# Designing a minibinder against chromosome 7 open reading frame 50

How do you cover a hydrophobic patch bordered by lysines and arginines? That is the problem posed by this mostly helical site on chromosome 7 open reading frame 50, from Boreoeutheria: a binder has to displace water from the middle while accommodating charge around the edges.

The target sequence, possibly a single domain: DVDTELSPEEKRVLERKLKKERKKAERQRLRESGITAQNPPARHSGAELALAYLCGWAQKHKDWRFQKTRQTWLLLHMYNSDKVPNEHFPTLLAYLEGLQGRARELTVQKAEALMQELDEVGARDPDPLLLEKAQRARQVLQLLS

The starting 91-residue minibinder: SVRKLFVRILNRLLRQGKYVDADDLLDQTLESVMKQKEAAGKEPDQEDLDELEAYYNAFVAAVKAGISPEEFANMSDEELAALLKKVAAAQ

Co-folded model of the target and the binder:
Amino acid sequence: DVDTELSPEEKRVLERKLKKERKKAERQRLRESGITAQNPPARHSGAELALAYLCGWAQKHKDWRFQKTRQTWLLLHMYNSDKVPNEHFPTLLAYLEGLQGRARELTVQKAEALMQELDEVGARDPDPLLLEKAQRARQVLQLLS
Amino acid sequence: SVRKLFVRILNRLLRQGKYVDADDLLDQTLESVMKQKEAAGKEPDQEDLDELEAYYNAFVAAVKAGISPEEFANMSDEELAALLKKVAAAQ
């Protein structure tokens, strides 16, 4: 009932203030995670956002919230050490322990498929990249199955 | 655009006659966004992920409210905008 008393101009001012406060809070969160320390860009890459999401979860930032796309990005790239570096993988494993439902099922399925791929190669000097992915997949399966 | 890819993937799943799971839809859509961006020498950014998040949340909310995936795919721009706004306010 109080909302109907705001003029269009007052609504625009309020929206700008809220948008400014959200942008300020986001910059602070990213700065605390280290993403914007060197280059405060107008936009962040998906990789930067997903790793900041993971680190914010681990550090229990008060503004942290669940974001499905950031989780999905991590799940899609978790076997690529250029995208999810080895230094962050233990944190990702800790995050995965709480997965439930379809996301957990898909994560297990992808890890199983990667192990099957290694078995089909027959373990005859597979390249180091495949072995690295297999090592990650084993850790995922040990954690989630 | 992210919207076009989301609806395109949804229609593809519907034509296959399979149950449309929101997580499968999101996975395939994000993969498509990544492939499209890679062809342009780019990767998904904040706008891409935020837009995809909005569509995922709208789809989940629609299904919970009893709207079929087919009905979602056929929503008008006005209906979809209203749903996106409603879902954003609930978050």

All structures and binding changes here come from computation, not from experiment. Each mutant is built on and compared with the template, meaning the best design so far.

## Asp27Met

Asp27, in the binder's second helix, forms a salt bridge with target Lys110. With methionine here, predicted affinity increases, and the mutant becomes the template. Met27 lies against target Thr72 and Leu76, suggesting that covering this patch is worth more than the ion pair.

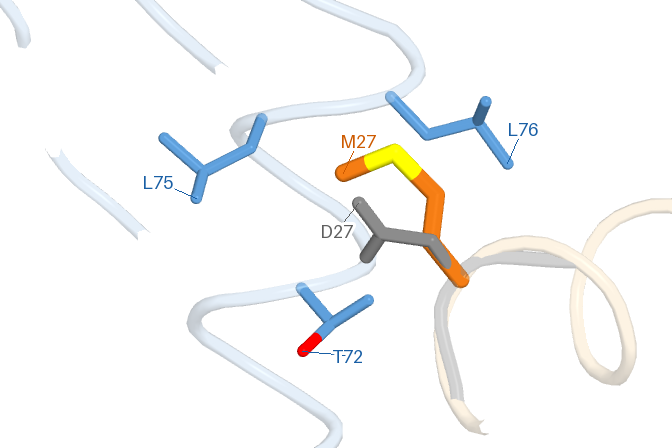
Asp27Met, with the old side chain in gray, the new one in orange, and target Thr72, Leu75 and Leu76 in blue. The close-ups each come from a single predicted structure, whose polar contacts are dashed; the text counts only contacts that most of the models share.

## Leu52Gln and Tyr56Leu

In the binder's third helix, Leu52 rests on target Thr69 and Tyr56 on target Lys68. Changing both decreases predicted affinity sharply, so the template stays. No reliable bound arrangement emerges. Added polarity at 52 or the missing ring at 56 could each spoil the packing.

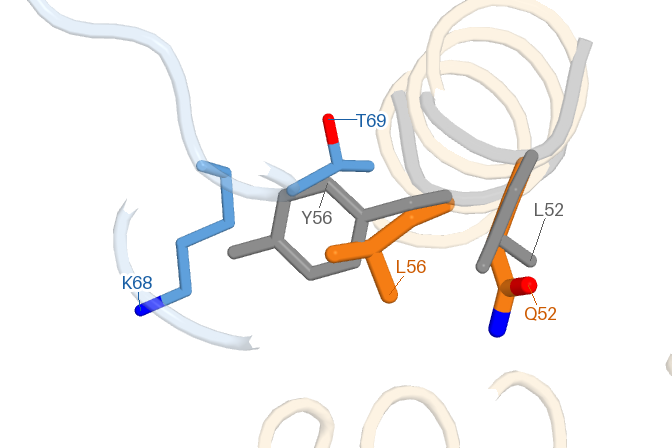
Leu52Gln and Tyr56Leu, overlaid on the template's pose beside target Lys68 and Thr69.

## Asp45Gln

Binder loop residue Asp45 sits against target Arg43. Predicted affinity decreases with glutamine, and aspartate is retained. Gln45 only grazes the target loop from Arg43 to Gly46, perhaps because a neutral amide is less attracted to the arginine.

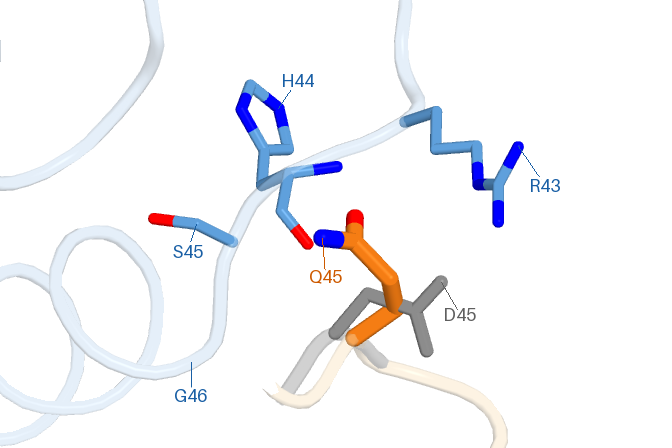
Asp45Gln with target Arg43, His44, Ser45 and Gly46.

## Glu53His

Glu53, in the third helix, touches target Gln67 and hydrogen-bonds to Thr69 and the backbone of Lys68. Histidine brings a large decrease in predicted affinity and is discarded. The mutant cannot be placed with confidence; a shorter, mostly neutral ring probably cannot reproduce the carboxylate's hydrogen bonds.

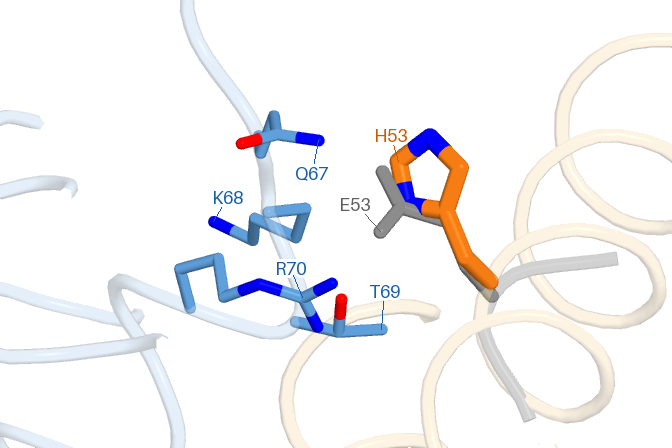
Glu53His with target Gln67, Lys68, Thr69 and Arg70.

## Leu26Tyr, Met27His, Glu53Asp and Tyr56Phe

Binder Leu26 and Met27 together cover target Lys68, Thr72 and Leu76, while Glu53 and Tyr56 meet the target's Gln67 to Thr69 stretch. Predicted affinity decreases steeply, and none of the four is kept. There is no trustworthy pose to inspect. Crowding at 26, polarity at 27 and shorter reach at 53 are all plausible causes.

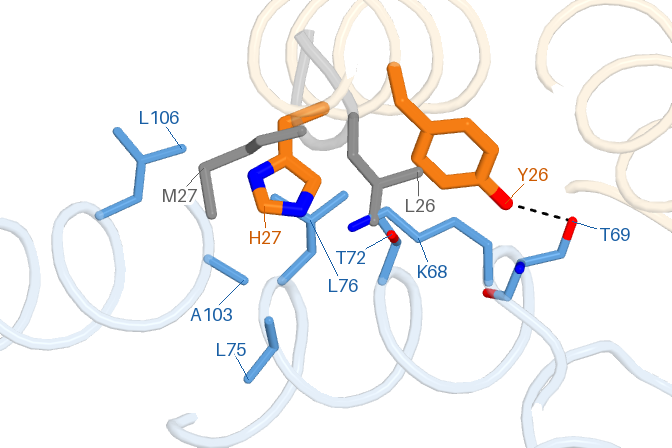
Leu26Tyr and Met27His near target Lys68, Thr72, Leu75 and Leu76.

## Tyr56Val

Here Tyr56, which leans on target Lys68, changes alone. The result is a decrease in predicted affinity, so tyrosine stays. Val56 makes no lasting contact, and binder Glu53 loses its hold on target Gln67 and the Lys68 backbone. Valine seems too short to reach the lysine.

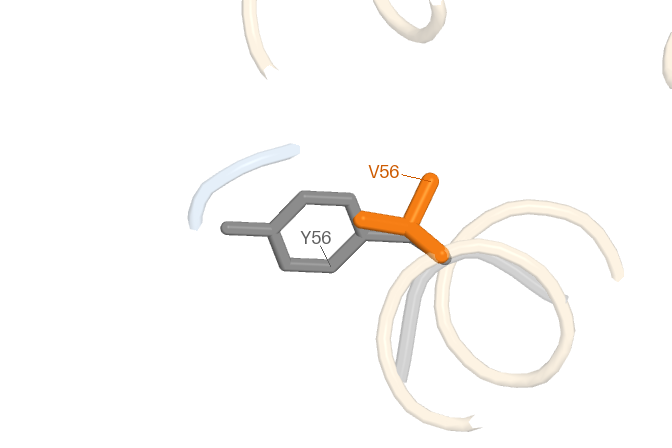
Tyr56Val, with no target residue close enough to draw.

## Asp24Glu, Met34Ala, Glu47Ile and Lys85Ala

In the second helix, Asp24 pairs with target Arg102 and Met34 touches target His77. Third-helix Glu47 pairs with target Arg43, while fifth-helix Lys85 has no steady partner. Predicted affinity increases, and all four mutations enter the template.

Glu24 keeps the salt bridge, and binder Asp21 regains its own to Arg102, though Glu53 slips off target Gln67. Ala34, Ile47 and Ala85 make no stable contacts. The longer acid may suit Arg102 better, but its effect is not isolated.

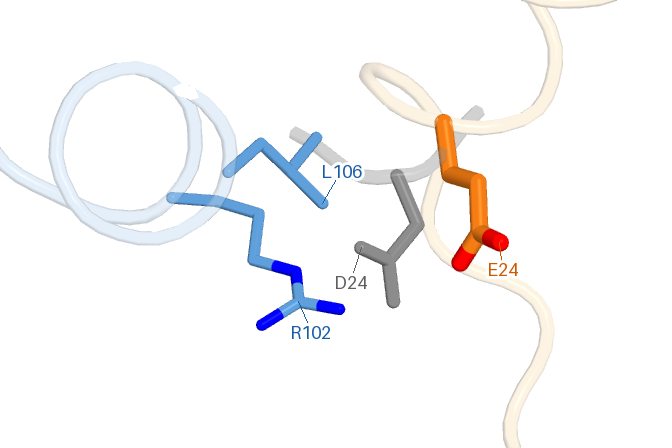
Asp24Glu with target Arg102 and Leu106.

## Arg15Lys, Gln46Glu, Ile47Glu and Ala81Leu

Of these binder residues, only Gln46, at the start of the third helix, steadily touches the target, at Leu49. Predicted affinity is essentially unchanged, as is the template. Glu46 keeps that contact and adds a backbone hydrogen bond to target His44, while Glu47 restores the bridge to target Arg43. The cost of desolvating these charges may offset the gains.

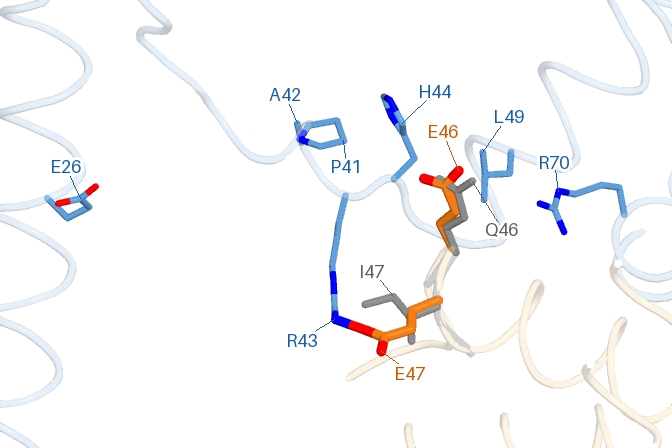
Gln46Glu and Ile47Glu near target Arg43, His44, Leu49 and Arg70.

## Ser1His, Arg3Lys, Asp21Glu and Leu49Glu

Loop residue Asp21 pairs with target Arg102, and the binder's Leu49 lies on target Thr69 and Arg70; Ser1 and Arg3 lack steady partners. This combination greatly decreases predicted affinity and is dropped. Its binding mode is uncertain. Putting a charge where leucine packs is a reasonable suspect, though lengthening the acid at 21 could also matter.

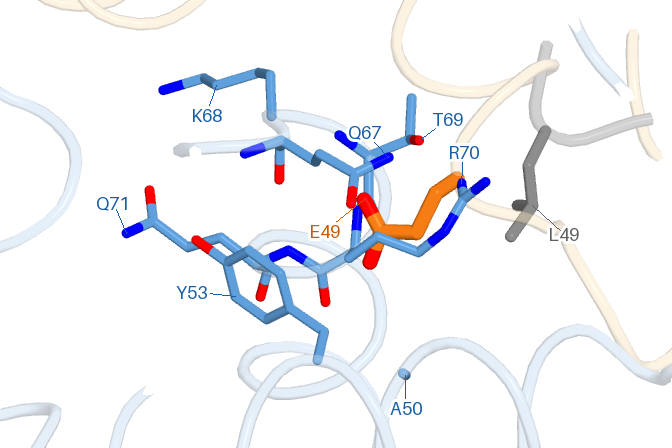
Leu49Glu, overlaid on the template's pose near target Thr69 and Arg70.

## Leu30Phe and Asp50Val

Second-helix Leu30 nestles against target Thr72, Trp73 and Leu76, and third-helix Asp50 forms a salt bridge with target Arg70. Predicted affinity decreases substantially, leaving the template in place.

Phe30 keeps the leucine's contacts and reaches target His77, and binder Asp45 engages target Arg43. However, Val50 loses the salt bridge, and hydrogen bonds from binder Glu43 to target Ser45 and from Glu53 to target Thr69 disappear. The missing charge or the ring's bulk could be responsible.

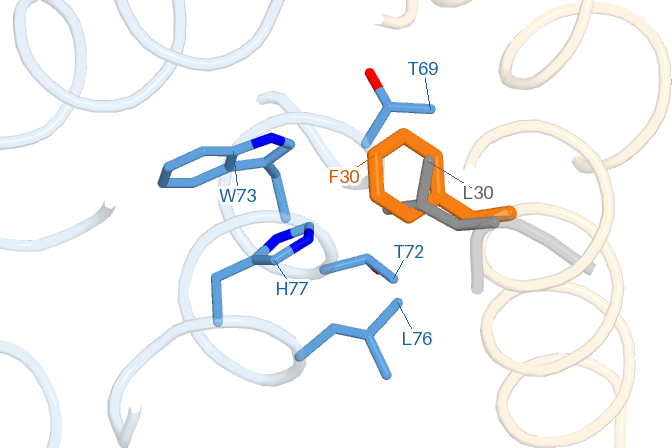
Leu30Phe with target Thr72, Trp73, Leu76 and His77.

## Asp21Tyr, Glu51Trp, Glu78His and Ala88Glu

Only Asp21, bridged to target Arg102, has a regular partner among these four. A large decrease in predicted affinity follows, and the mutant is set aside. None of the new residues holds the target. The binder shifts, pulling Met27 off target Thr72 and Leu75 and breaking Glu43's bond to target Ser45. Losing the acid at 21 is the simplest explanation, though untested alone.

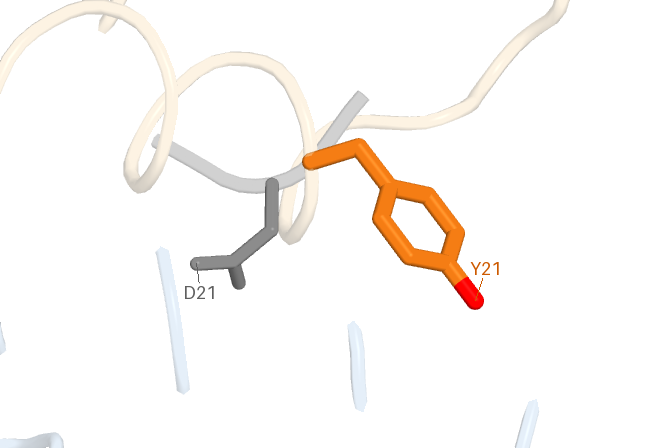
Asp21Tyr, with no target residue within drawing distance.

## Glu31Gln

Glu31, in the second helix, touches target Leu76. Swapping acid for amide leaves predicted affinity about level, so glutamate remains. Gln31 makes the same contact, and binder Asp45 gains a bridge to target Arg43. The packing at 31 apparently does not need a charge.

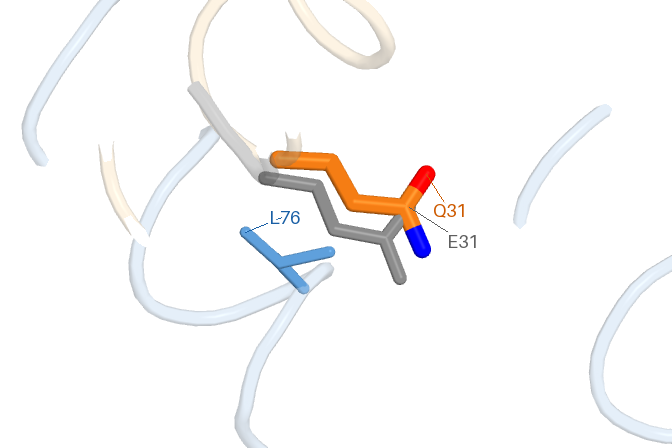
Glu31Gln beside target Leu76.

## Arg3Tyr

Arg3, in the first helix, has no persistent contact with the target. Predicted affinity hardly moves with tyrosine, which is not adopted. Tyr3 finds no partner either, as expected for a position outside the interface.

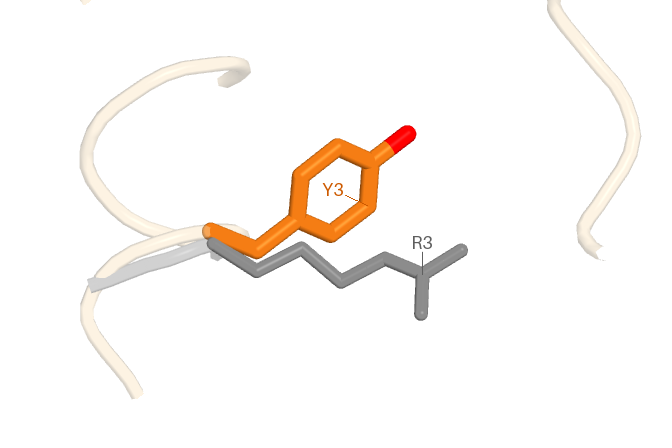
Arg3Tyr, with no target residue near enough to show.

## Asp23Val and Ala89Leu

Second-helix Asp23 forms a salt bridge with target Lys68, touches Arg102 and hydrogen-bonds to the Ala103 backbone. Fifth-helix Ala89 has no steady contact. Predicted affinity decreases sharply, and the template stands. No convincing complex is found, probably because valine cannot replace the aspartate's polar interactions, although Ala89Leu may contribute.

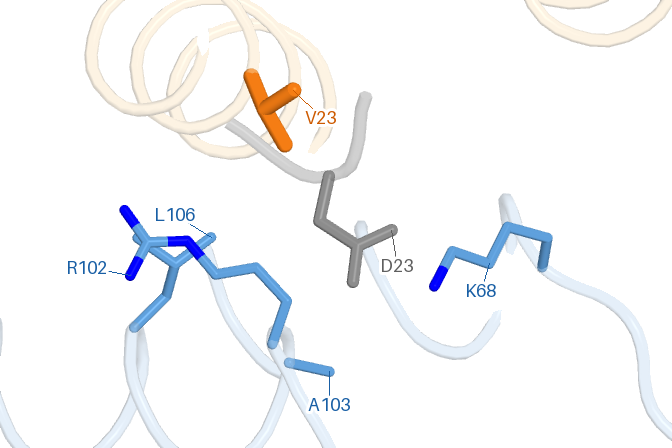
Asp23Val, overlaid on the template's pose with target Lys68, Arg102, Ala103 and Leu106.

## Lys4Ser and Pro44Val

First-helix Lys4 has no regular partner, while loop residue Pro44 makes a backbone-to-backbone hydrogen bond with target Gly46. Together these mutations increase predicted affinity, and both join the template.

Val44 preserves the bond, and Ser4 stays uninvolved. The pose shifts, and binder Asp23, Glu43 and Glu53 lose their hydrogen bonds to target Ala103, Ser45 and Thr69, respectively. Removing proline might relax the loop, but the contacts do not explain the gain.

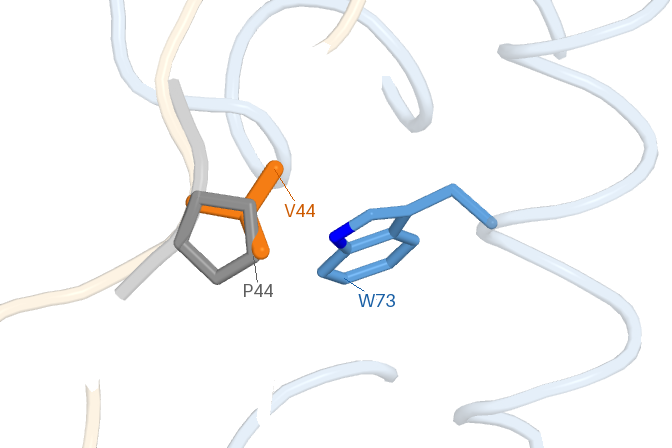
Pro44Val with target Trp73, the old binder overlaid on the new pose.

## Asp23Tyr and Ala89Leu

Binder Asp23 still pairs with target Lys68 and touches Arg102, and Ala89 remains without a partner. The decrease in predicted affinity is large, so neither mutation is kept. The pose is unresolved. A bulky neutral ring seems no better a substitute for aspartate than valine, with the caveat that both mutants carry Ala89Leu.

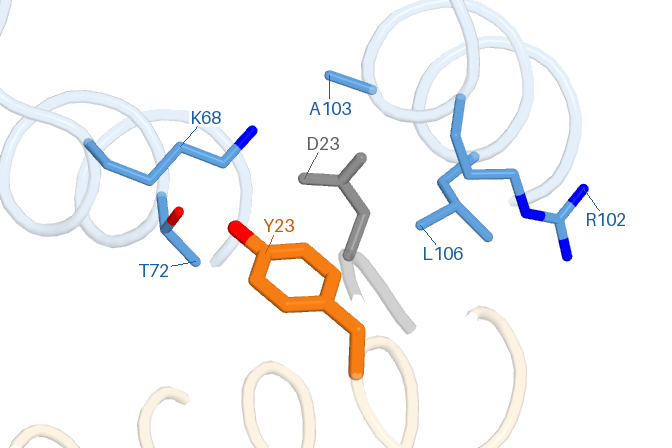
Asp23Tyr, overlaid on the template's pose near target Lys68, Thr72 and Arg102.

## Asp23Glu, Leu30Lys, Tyr56His and Lys64Ala

Binder Asp23 and Tyr56 both engage target Lys68, Leu30 covers target Thr72, Trp73 and Leu76, and binder Lys64 makes no lasting contact. Predicted affinity decreases greatly, and the template is retained. No dependable pose emerges. Lysine on the hydrophobic patch is a likely liability, but the changes around Lys68 could also hurt.

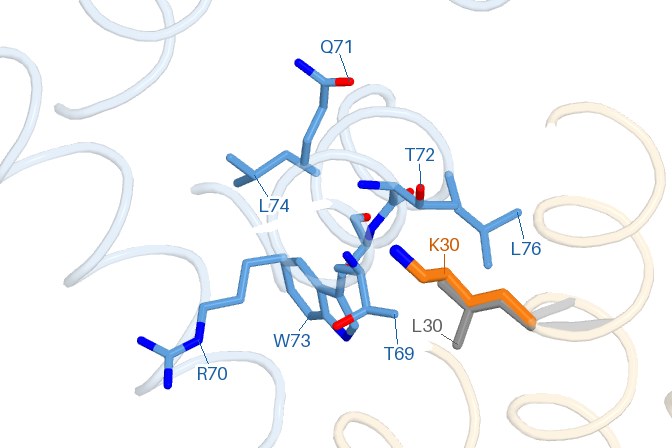
Leu30Lys, overlaid on the template's pose near target Thr72, Trp73 and Leu76.

## What this target wants from a binder

The best design carries Lys4Ser, Asp24Glu, Asp27Met, Met34Ala, Pro44Val, Glu47Ile and Lys85Ala. Its interface is confidently modelled, and its predicted affinity is far above that of the start.

Its sequence: SVRSLFVRILNRLLRQGKYVDADELLMQTLESVAKQKEAAGKEVDQIDLDELEAYYNAFVAAVKAGISPEEFANMSDEELAALLAKVAAAQ

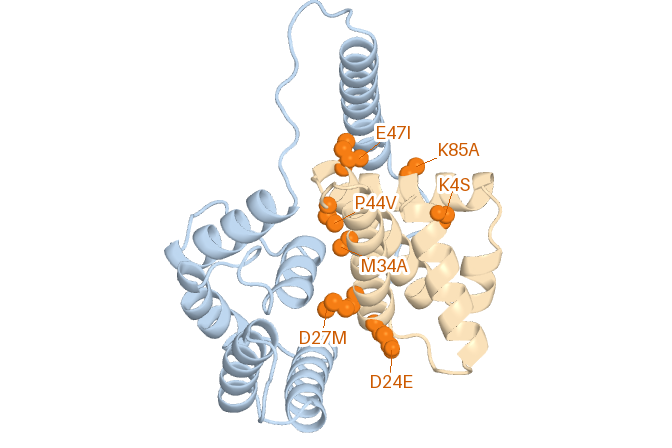
The final complex, with the target in pale blue, the binder in pale orange and mutated side chains as orange spheres.

The predictions favor a nonpolar center, with binder Leu26, Met27 and Leu30 covering target Thr72, Trp73, Leu75 and Leu76. Asp27Met is the only gain traced to a single mutation. Beside this patch they favor acids: Asp21 and Glu24 for target Arg102, Asp23 for target Lys68, and Asp45 for target Arg43.

On the third helix, single mutations support glutamate at 53 against target Thr69 and tyrosine at 56 against target Lys68, with Leu52 packing alongside. Binder positions 44 and 46 bond to target Gly46 and His44 through the backbone, which appears to allow some choice of side chain.

The predictions argue against removing the acids at 21, 23, 45 or 53, or shrinking 56 to valine. Charging Leu30 or the binder's Leu49, or neutralizing Asp50, also looks risky, although here, as at 21 and 23, the evidence comes only from combined mutations.